The starting design was a 118-residue nanobody that had no well-defined position on its target, an ADF-H domain-containing protein from Perkinsus. All structures and binding effects here were computed rather than measured, and may be mistaken.

Target sequence: MSLGITADDAALASFNGFKDNRDKMYVIFNISGSHIVVESDKGKDASYDDFISAIKESGDPRFAVVNVEDGSGSEKIVFVAWPPDLSSGRLKMTYASSREEFVQSLEGVQLKLQATDDGELTVDELMRLAKCDV

Starting nanobody: QVQLVQSGGGLVQAGGSLRLSCAASVRLSSLGSMGWYRQAPGKQRELVADILSNGSTKYADSGKGRFTISRDNAKNTVYLQMNRLKPEDTAVYYCHADSKYIVGDSAWGQGTQVTVSS

Folding the sequences together gives this model.
Amino acid sequence: MSLGITADDAALASFNGFKDNRDKMYVIFNISGSHIVVESDKGKDASYDDFISAIKESGDPRFAVVNVEDGSGSEKIVFVAWPPDLSSGRLKMTYASSREEFVQSLEGVQLKLQATDDGELTVDELMRLAKCDV
Amino acid sequence: QVQLVQSGGGLVQAGGSLRLSCAASVRLSSLGSMGWYRQAPGKQRELVADILSNGSTKYADSGKGRFTISRDNAKNTVYLQMNRLKPEDTAVYYCHADSKYIVGDSAWGQGTQVTVSS
């Protein structure tokens, strides 16, 4: 269990809005000091490629939630953990130790994807998760 | 439900070695990650080593250079090789497995006591 790194109120509010309003494609979070905070978000006119580019942009680990759809109009929320292989080992461990408590605080999220390189974080993988039976 | 059965552990003198084993009831390729945690008396459970489905490994500073996580896919088993053990390594060690795609679908082994005497 992470010692003292928790989502701030704005991050939880952003997630709840994301879940309830269904007007965003994704929300990206980072760890700032002792809190998980919102870094950026985009609406539904963003593509999966836009999300992938955004979460990779810093080169550092990130968390995100992303809406995926299976072609039937049904949407699912996927929690993404992005600890890129080339990022700092210290940062990767900070995110790894915070991940479980954070995702548990995101009520309603049933699917996850952990990706460490470009081969694991792809549009194909997100679309496959959209069809996952949960 | 994934089941994890641990073996190994016990009492060893400082400087010695132990290998912990954790056998999963499913193929390791169906899991997202497996790892080893430990909990010393009065302390919080801490991650020691983690191995992802793609084989990538991560280690806590406390065991880095002395501990090696590995796996044998044919036996559905993950190992923690612990060398040059110190009294500070005394703890209950737990194997953990996380599902690949489902939030909250994880499992813990039963725990194995490791005691390192000076």

Numbering runs sequentially along each chain, without an antibody numbering scheme.

The first variant was Tyr101Trp in the binder's CDR3, where the tyrosine had no contacts that could be trusted. Computed binding went down, so the starting design remained the running best. The variant could not be placed reliably either, leaving the drop unexplained.

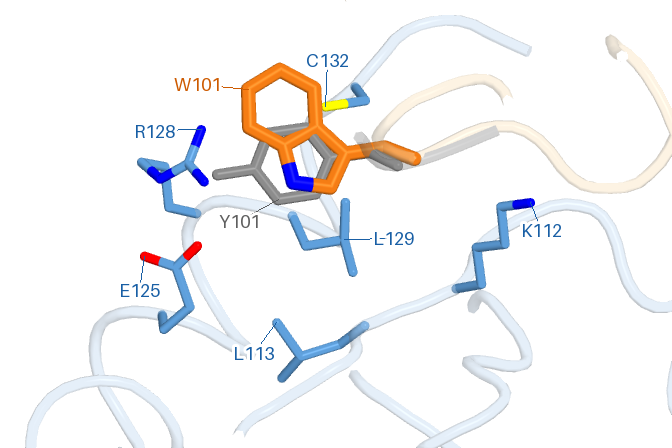
Tyr101Trp near target Lys112, Glu125 and Leu129, with the old side chain in gray, the new one in orange and target residues in blue. These views use one predicted model apiece and draw its polar contacts as dashes; the description keeps to bonds found in a majority of the models.

Val103Tyr enlarged another CDR3 residue with no assignable partners. It was predicted to be neutral and was not kept. The binding mode stayed uncertain.

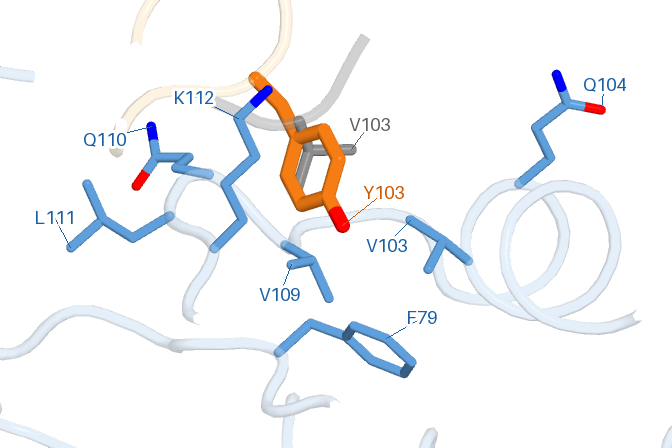
Binder Val103Tyr with target Val109, Gln110 and Lys112.

Ile102Tyr changed the residue between those two, whose contacts were likewise unknown. The modelled interaction got stronger, and this became the running best. The nanobody now had a defined pose, with Tyr102 lying against target Leu111 and Cys132 and hydrogen bonding to the backbone of Asp133. Its neighbors paired backbone to backbone with target Gln110 and Lys112, along a strand. Tyrosine probably anchored the loop by combining a broad packing surface with a polar tip, which isoleucine lacks.

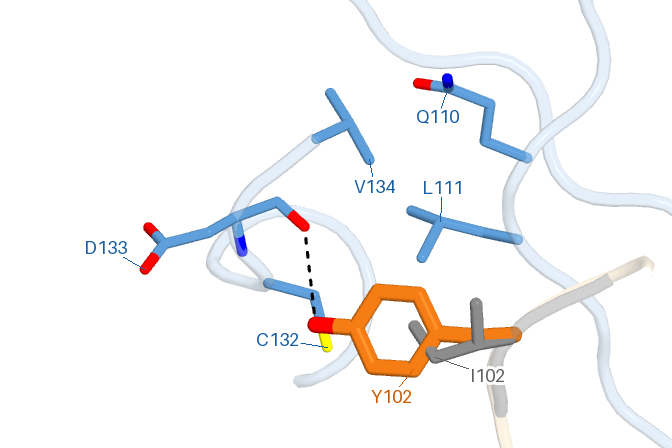
Ile102Tyr beside target Leu111, Cys132 and Asp133.

Val103Tyr was then tried on this new background, where the valine sat against target Val103 and the stretch from Val109 to Lys112, with a backbone hydrogen bond to Gln110. Computed binding fell sharply. The defined pose was gone, suggesting that an aromatic ring was too bulky here. The same mutation had probably looked harmless earlier because there was no settled interface to disrupt.

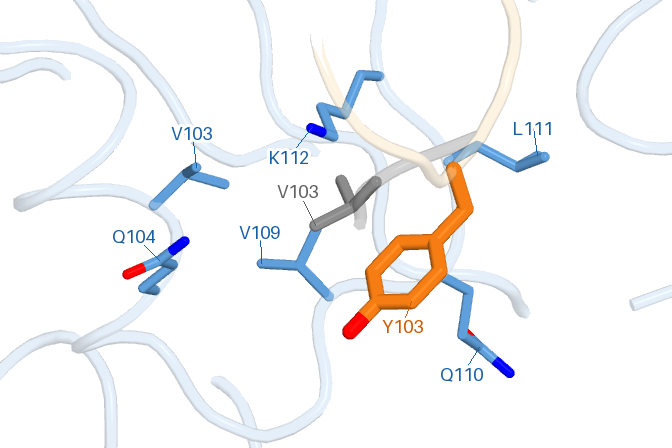
Binder Val103Tyr among target Val103, Val109, Gln110 and Leu111.

Leu52Met/Val103Arg replaced that same valine along with a CDR2 leucine resting on target Gln114. The result was a much poorer predicted binder that could not be positioned with confidence. Arginine may have crowded the strand pairing, though its effect cannot be separated from the methionine's.

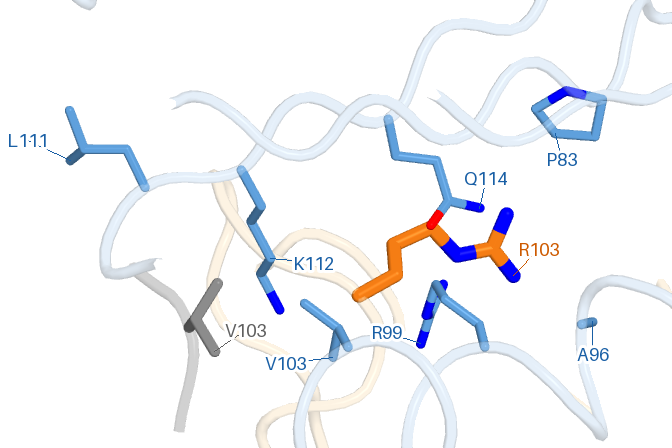
Val103Arg overlaid on the earlier design's pose, with target Arg99, Val103 and Lys112.

Tyr101Asp replaced a tyrosine that contacted target Leu129, hydrogen bonded to Glu125 and paired with the backbone of Lys112. It was predicted to be strongly deleterious. No reliable pose remained, plausibly because aspartate offered little surface to Leu129 and brought a negative charge toward Glu125.

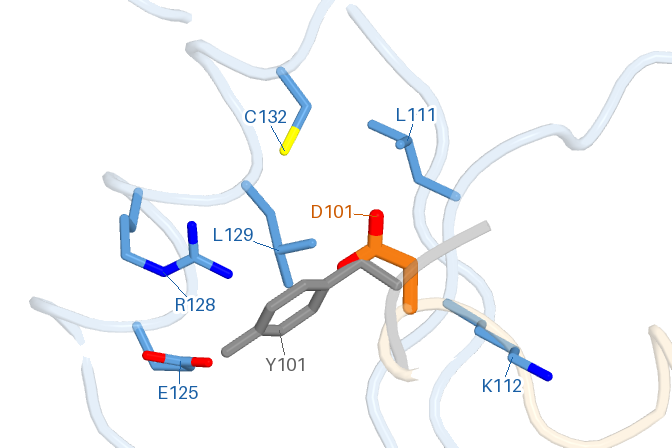
Tyr101Asp overlaid on the earlier design's pose, near target Lys112, Glu125 and Leu129.

Ser99Gly/Gly104Ser altered both flanks of this CDR3 segment. The backbone of Ser99 had hydrogen bonded to target Lys112, while Gly104 only grazed target Gln104. Computed binding went up greatly, and the pair joined the running best. Gly99 only brushed Lys112, and Ser104 had no consistent partner. Elsewhere, binder His96 gained contact with target Glu100, and binder Ser106 formed a hydrogen bond to Lys112. Binder Ser56 lost its bond to target Asp85, and binder Val103 drew away from target Val103 and Leu111. The gain may have come from a change in loop shape, but neither mutation can be credited alone.

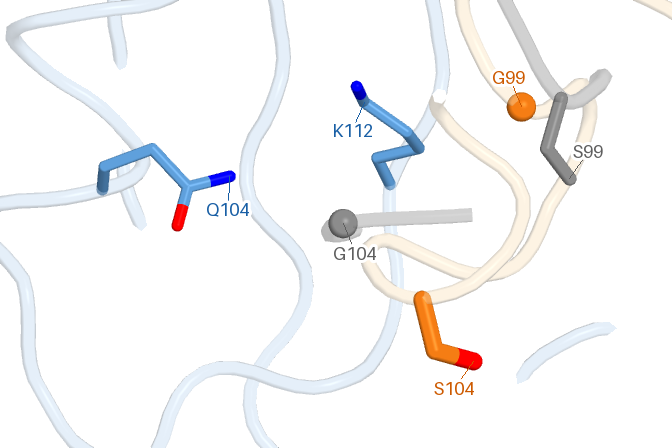
Ser99Gly/Gly104Ser with target Gln104 and Lys112.

Tyr101His put a smaller ring in place of the tyrosine, which still engaged target Lys112, Glu125 and Leu129. The modelled interaction became far weaker, and the nanobody's placement turned uncertain. Aromatic character alone was apparently insufficient, perhaps because histidine is shorter and more polar.

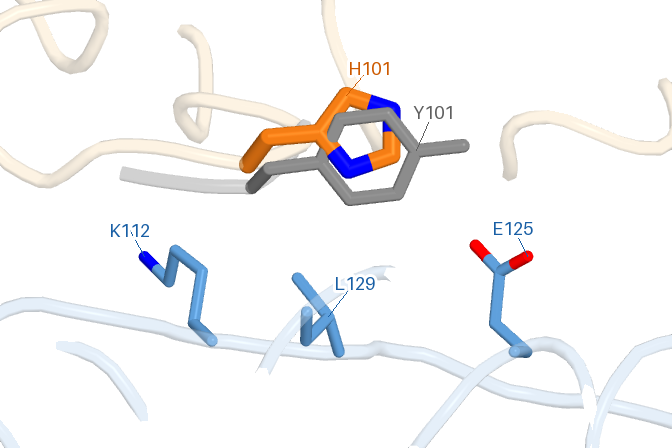
Tyr101His superimposed on the earlier design's pose, with target Lys112, Glu125 and Leu129.

Lys58Ile changed a CDR2 lysine lying against Lys92 and Met93 on a target helix. It was predicted to be beneficial and was carried forward. Isoleucine kept both partners, and binder Asp50 gained a salt bridge to target Arg99. A nonpolar side chain likely suited the methionine and the hydrocarbon part of Lys92, while removing a positive charge from an already basic neighborhood.

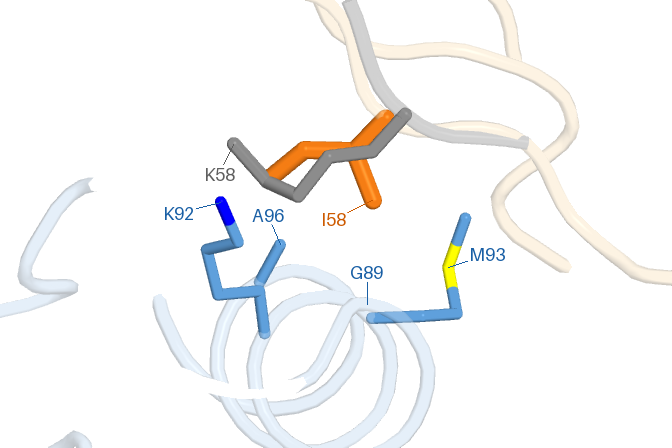
Lys58Ile against target Lys92 and Met93.

Asp98Asn removed the charge from a CDR3 residue that formed salt bridges with target Arg99 and Lys112 but also lay near Glu100. This gave a poorer predicted binder. Asparagine hydrogen bonded to target Lys112 and Gln114, and binder Ser33 lost its bond to Arg99. New contacts from binder Leu52 to target Thr116 and from binder Ser53 to target Glu120 did not compensate. The salt bridges seem to have outweighed any repulsion from Glu100.

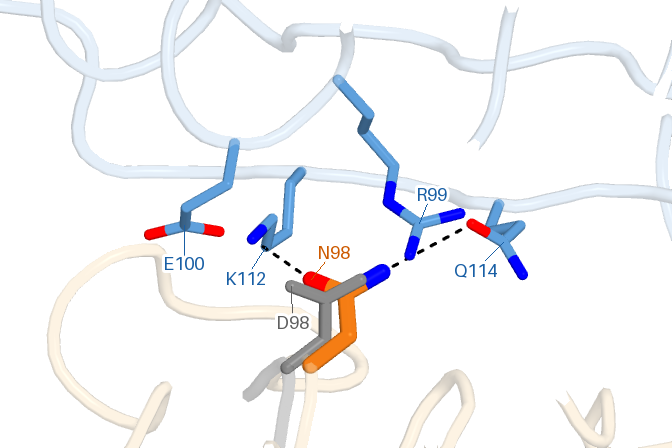
Asp98Asn among target Arg99, Glu100, Lys112 and Gln114.

Tyr101Arg placed a long, positive side chain where tyrosine met target Lys112, Glu125 and Leu129. Computed binding was essentially unchanged, and the running best kept its tyrosine. Arginine preserved the backbone pairing and the Leu129 contact without the Glu125 hydrogen bond. Set beside aspartate and histidine, this suggests that reaching Leu129 mattered more than that bond. Size alone may not be enough, given the earlier result with tryptophan.

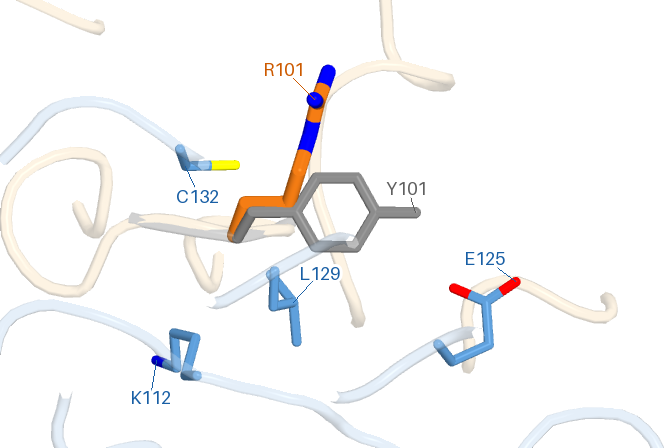
Tyr101Arg near target Lys112, Glu125 and Leu129.

Tyr102Asn/Val103Thr made two adjacent residues more polar. The tyrosine had contacted target Leu111, Cys132 and Asp133, and the valine Val109, Gln110 and Lys112. The pair was predicted to be highly deleterious. Asn102 only skimmed the surface, while Thr103 still touched Val109 and Lys112 but lost the backbone bond to Gln110. Binder Asp98 added packing against Lys112, but the loop had probably lost too much of its grip on the strand.

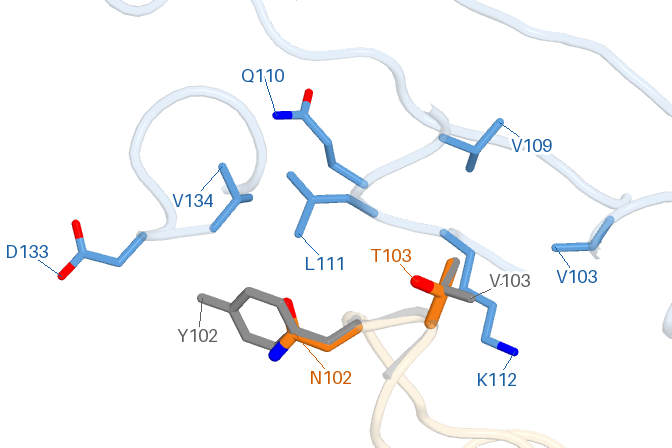
Tyr102Asn/Val103Thr with target Val109, Gln110, Leu111, Lys112 and Asp133.

Tyr102Val changed only the tyrosine that spanned target Leu111, Cys132 and Asp133. The modelled interaction weakened. Valine touched target Val134 instead, and binder Val103 regained contact with Leu111. Like the original isoleucine, a branched aliphatic residue seemed unable to supply tyrosine's reach or hydrogen bond.

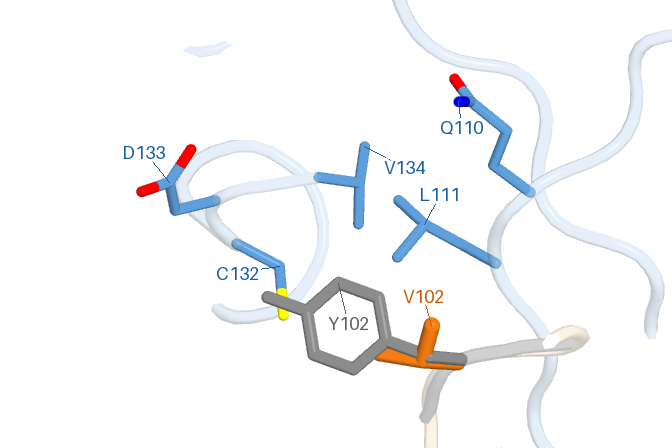
Tyr102Val beside target Leu111, Cys132, Asp133 and Val134.

Leu52Tyr/Asn54Gly changed CDR2, where the leucine now lightly touched target Pro83, Gln114 and Thr116, and the asparagine hydrogen bonded to Thr116. The predicted effect was neutral, so the running best stood. Tyr52 packed more fully against the leucine's partners and binder Ser33 gained a bond to Gln114, but Gly54 lost the Thr116 bond and only grazed target Glu120. The gains and the loss may have cancelled.

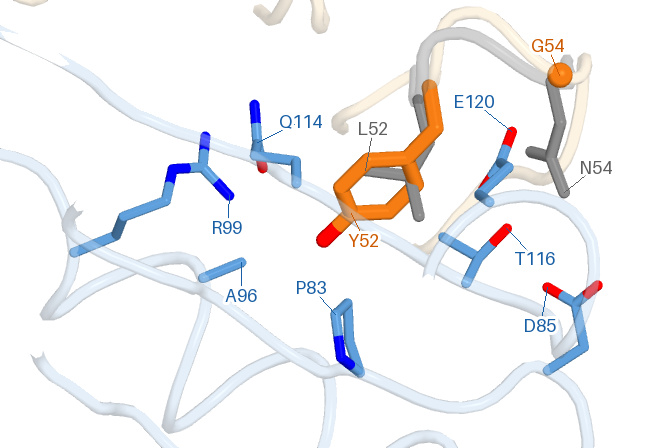
Leu52Tyr/Asn54Gly with target Pro83, Gln114, Thr116 and Glu120.

Asn54Asp/Tyr102Gln replaced the asparagine bonded to target Thr116 and the tyrosine on Leu111, Cys132 and Asp133. Computed binding declined. Both positions kept their hydrogen bonds, but Gln102 lacked the ring's packing, and Asp54 sat near the target's acidic Asp85 and Glu120. Either could explain the drop, which came despite new contacts from binder Ala60 to target Met93 and between the Val103 residues of the two chains.

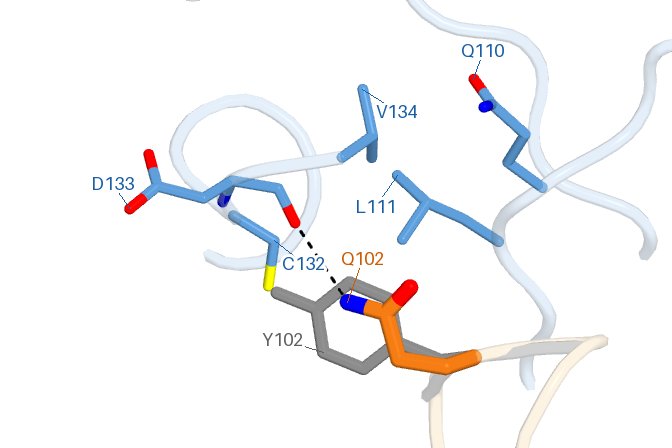
Tyr102Gln near target Leu111, Cys132 and Asp133.

Lys100Trp/Val103Tyr put large aromatics into CDR3, where the lysine had scarcely reached target Lys112 and the valine lay against Val109, Gln110 and Lys112. This variant was a far poorer predicted binder, with no dependable pose. That fits limited room at binder position 103, although the tryptophan may have contributed.

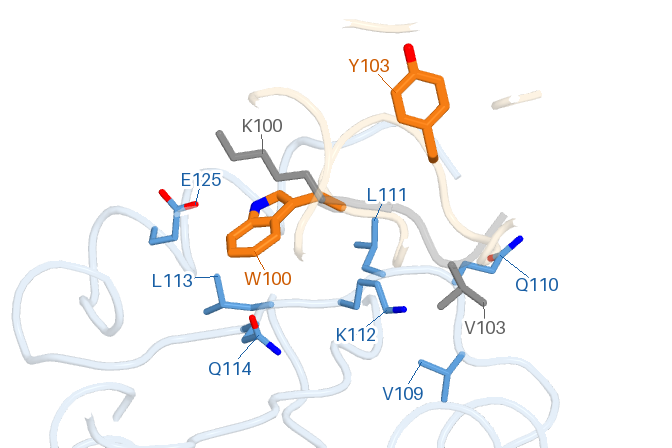
Lys100Trp/Val103Tyr overlaid on the earlier design's pose, with target Val109, Gln110 and Lys112.

The best design overall was Lys58Ile/Ser99Gly/Ile102Tyr/Gly104Ser, a far better predicted binder than the start, with a confidently modelled interface.

Final sequence: QVQLVQSGGGLVQAGGSLRLSCAASVRLSSLGSMGWYRQAPGKQRELVADILSNGSTIYADSGKGRFTISRDNAKNTVYLQMNRLKPEDTAVYYCHADGKYYVSDSAWGQGTQVTVSS

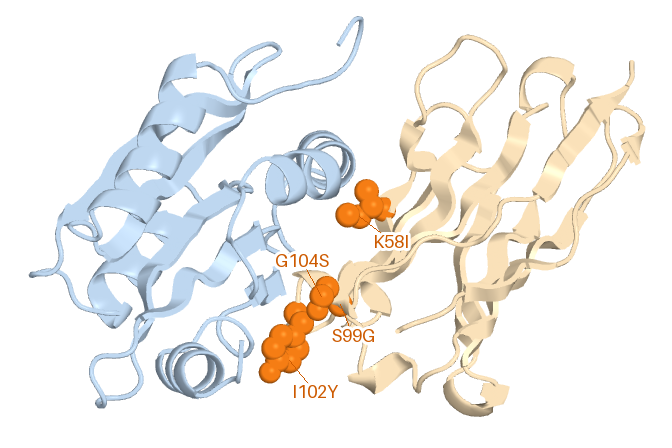
The whole final complex, with the target in pale blue, the binder in pale orange and side chains that differ from the start as orange spheres.

Against this target, the predictions favor a CDR3 that pairs with the backbone of target Gln110 and Lys112. Binder position 101 needs enough reach to meet target Leu129, as tyrosine and arginine had. Position 102 favors tyrosine, which both packs on target Leu111 and Cys132 and bonds to Asp133, and position 103 favors a compact valine. Gly99 and Ser104 are best kept together, along with a negative Asp98 facing target Arg99 and Lys112.

Outside CDR3, the predictions favor nonpolar Ile58 against target Lys92 and Met93. Supporting contacts that were never mutated include binder Leu47 on the same helix, binder Ser33 and Asp50 at target Arg99, and binder Gln44 at the target's N-terminus. In the binder, the predictions argue against short polar residues at 101, losing the ring at 102, bulk at 103 and neutralizing 98. Less certainly, they also disfavor an acid at 54, close to target Asp85 and Glu120.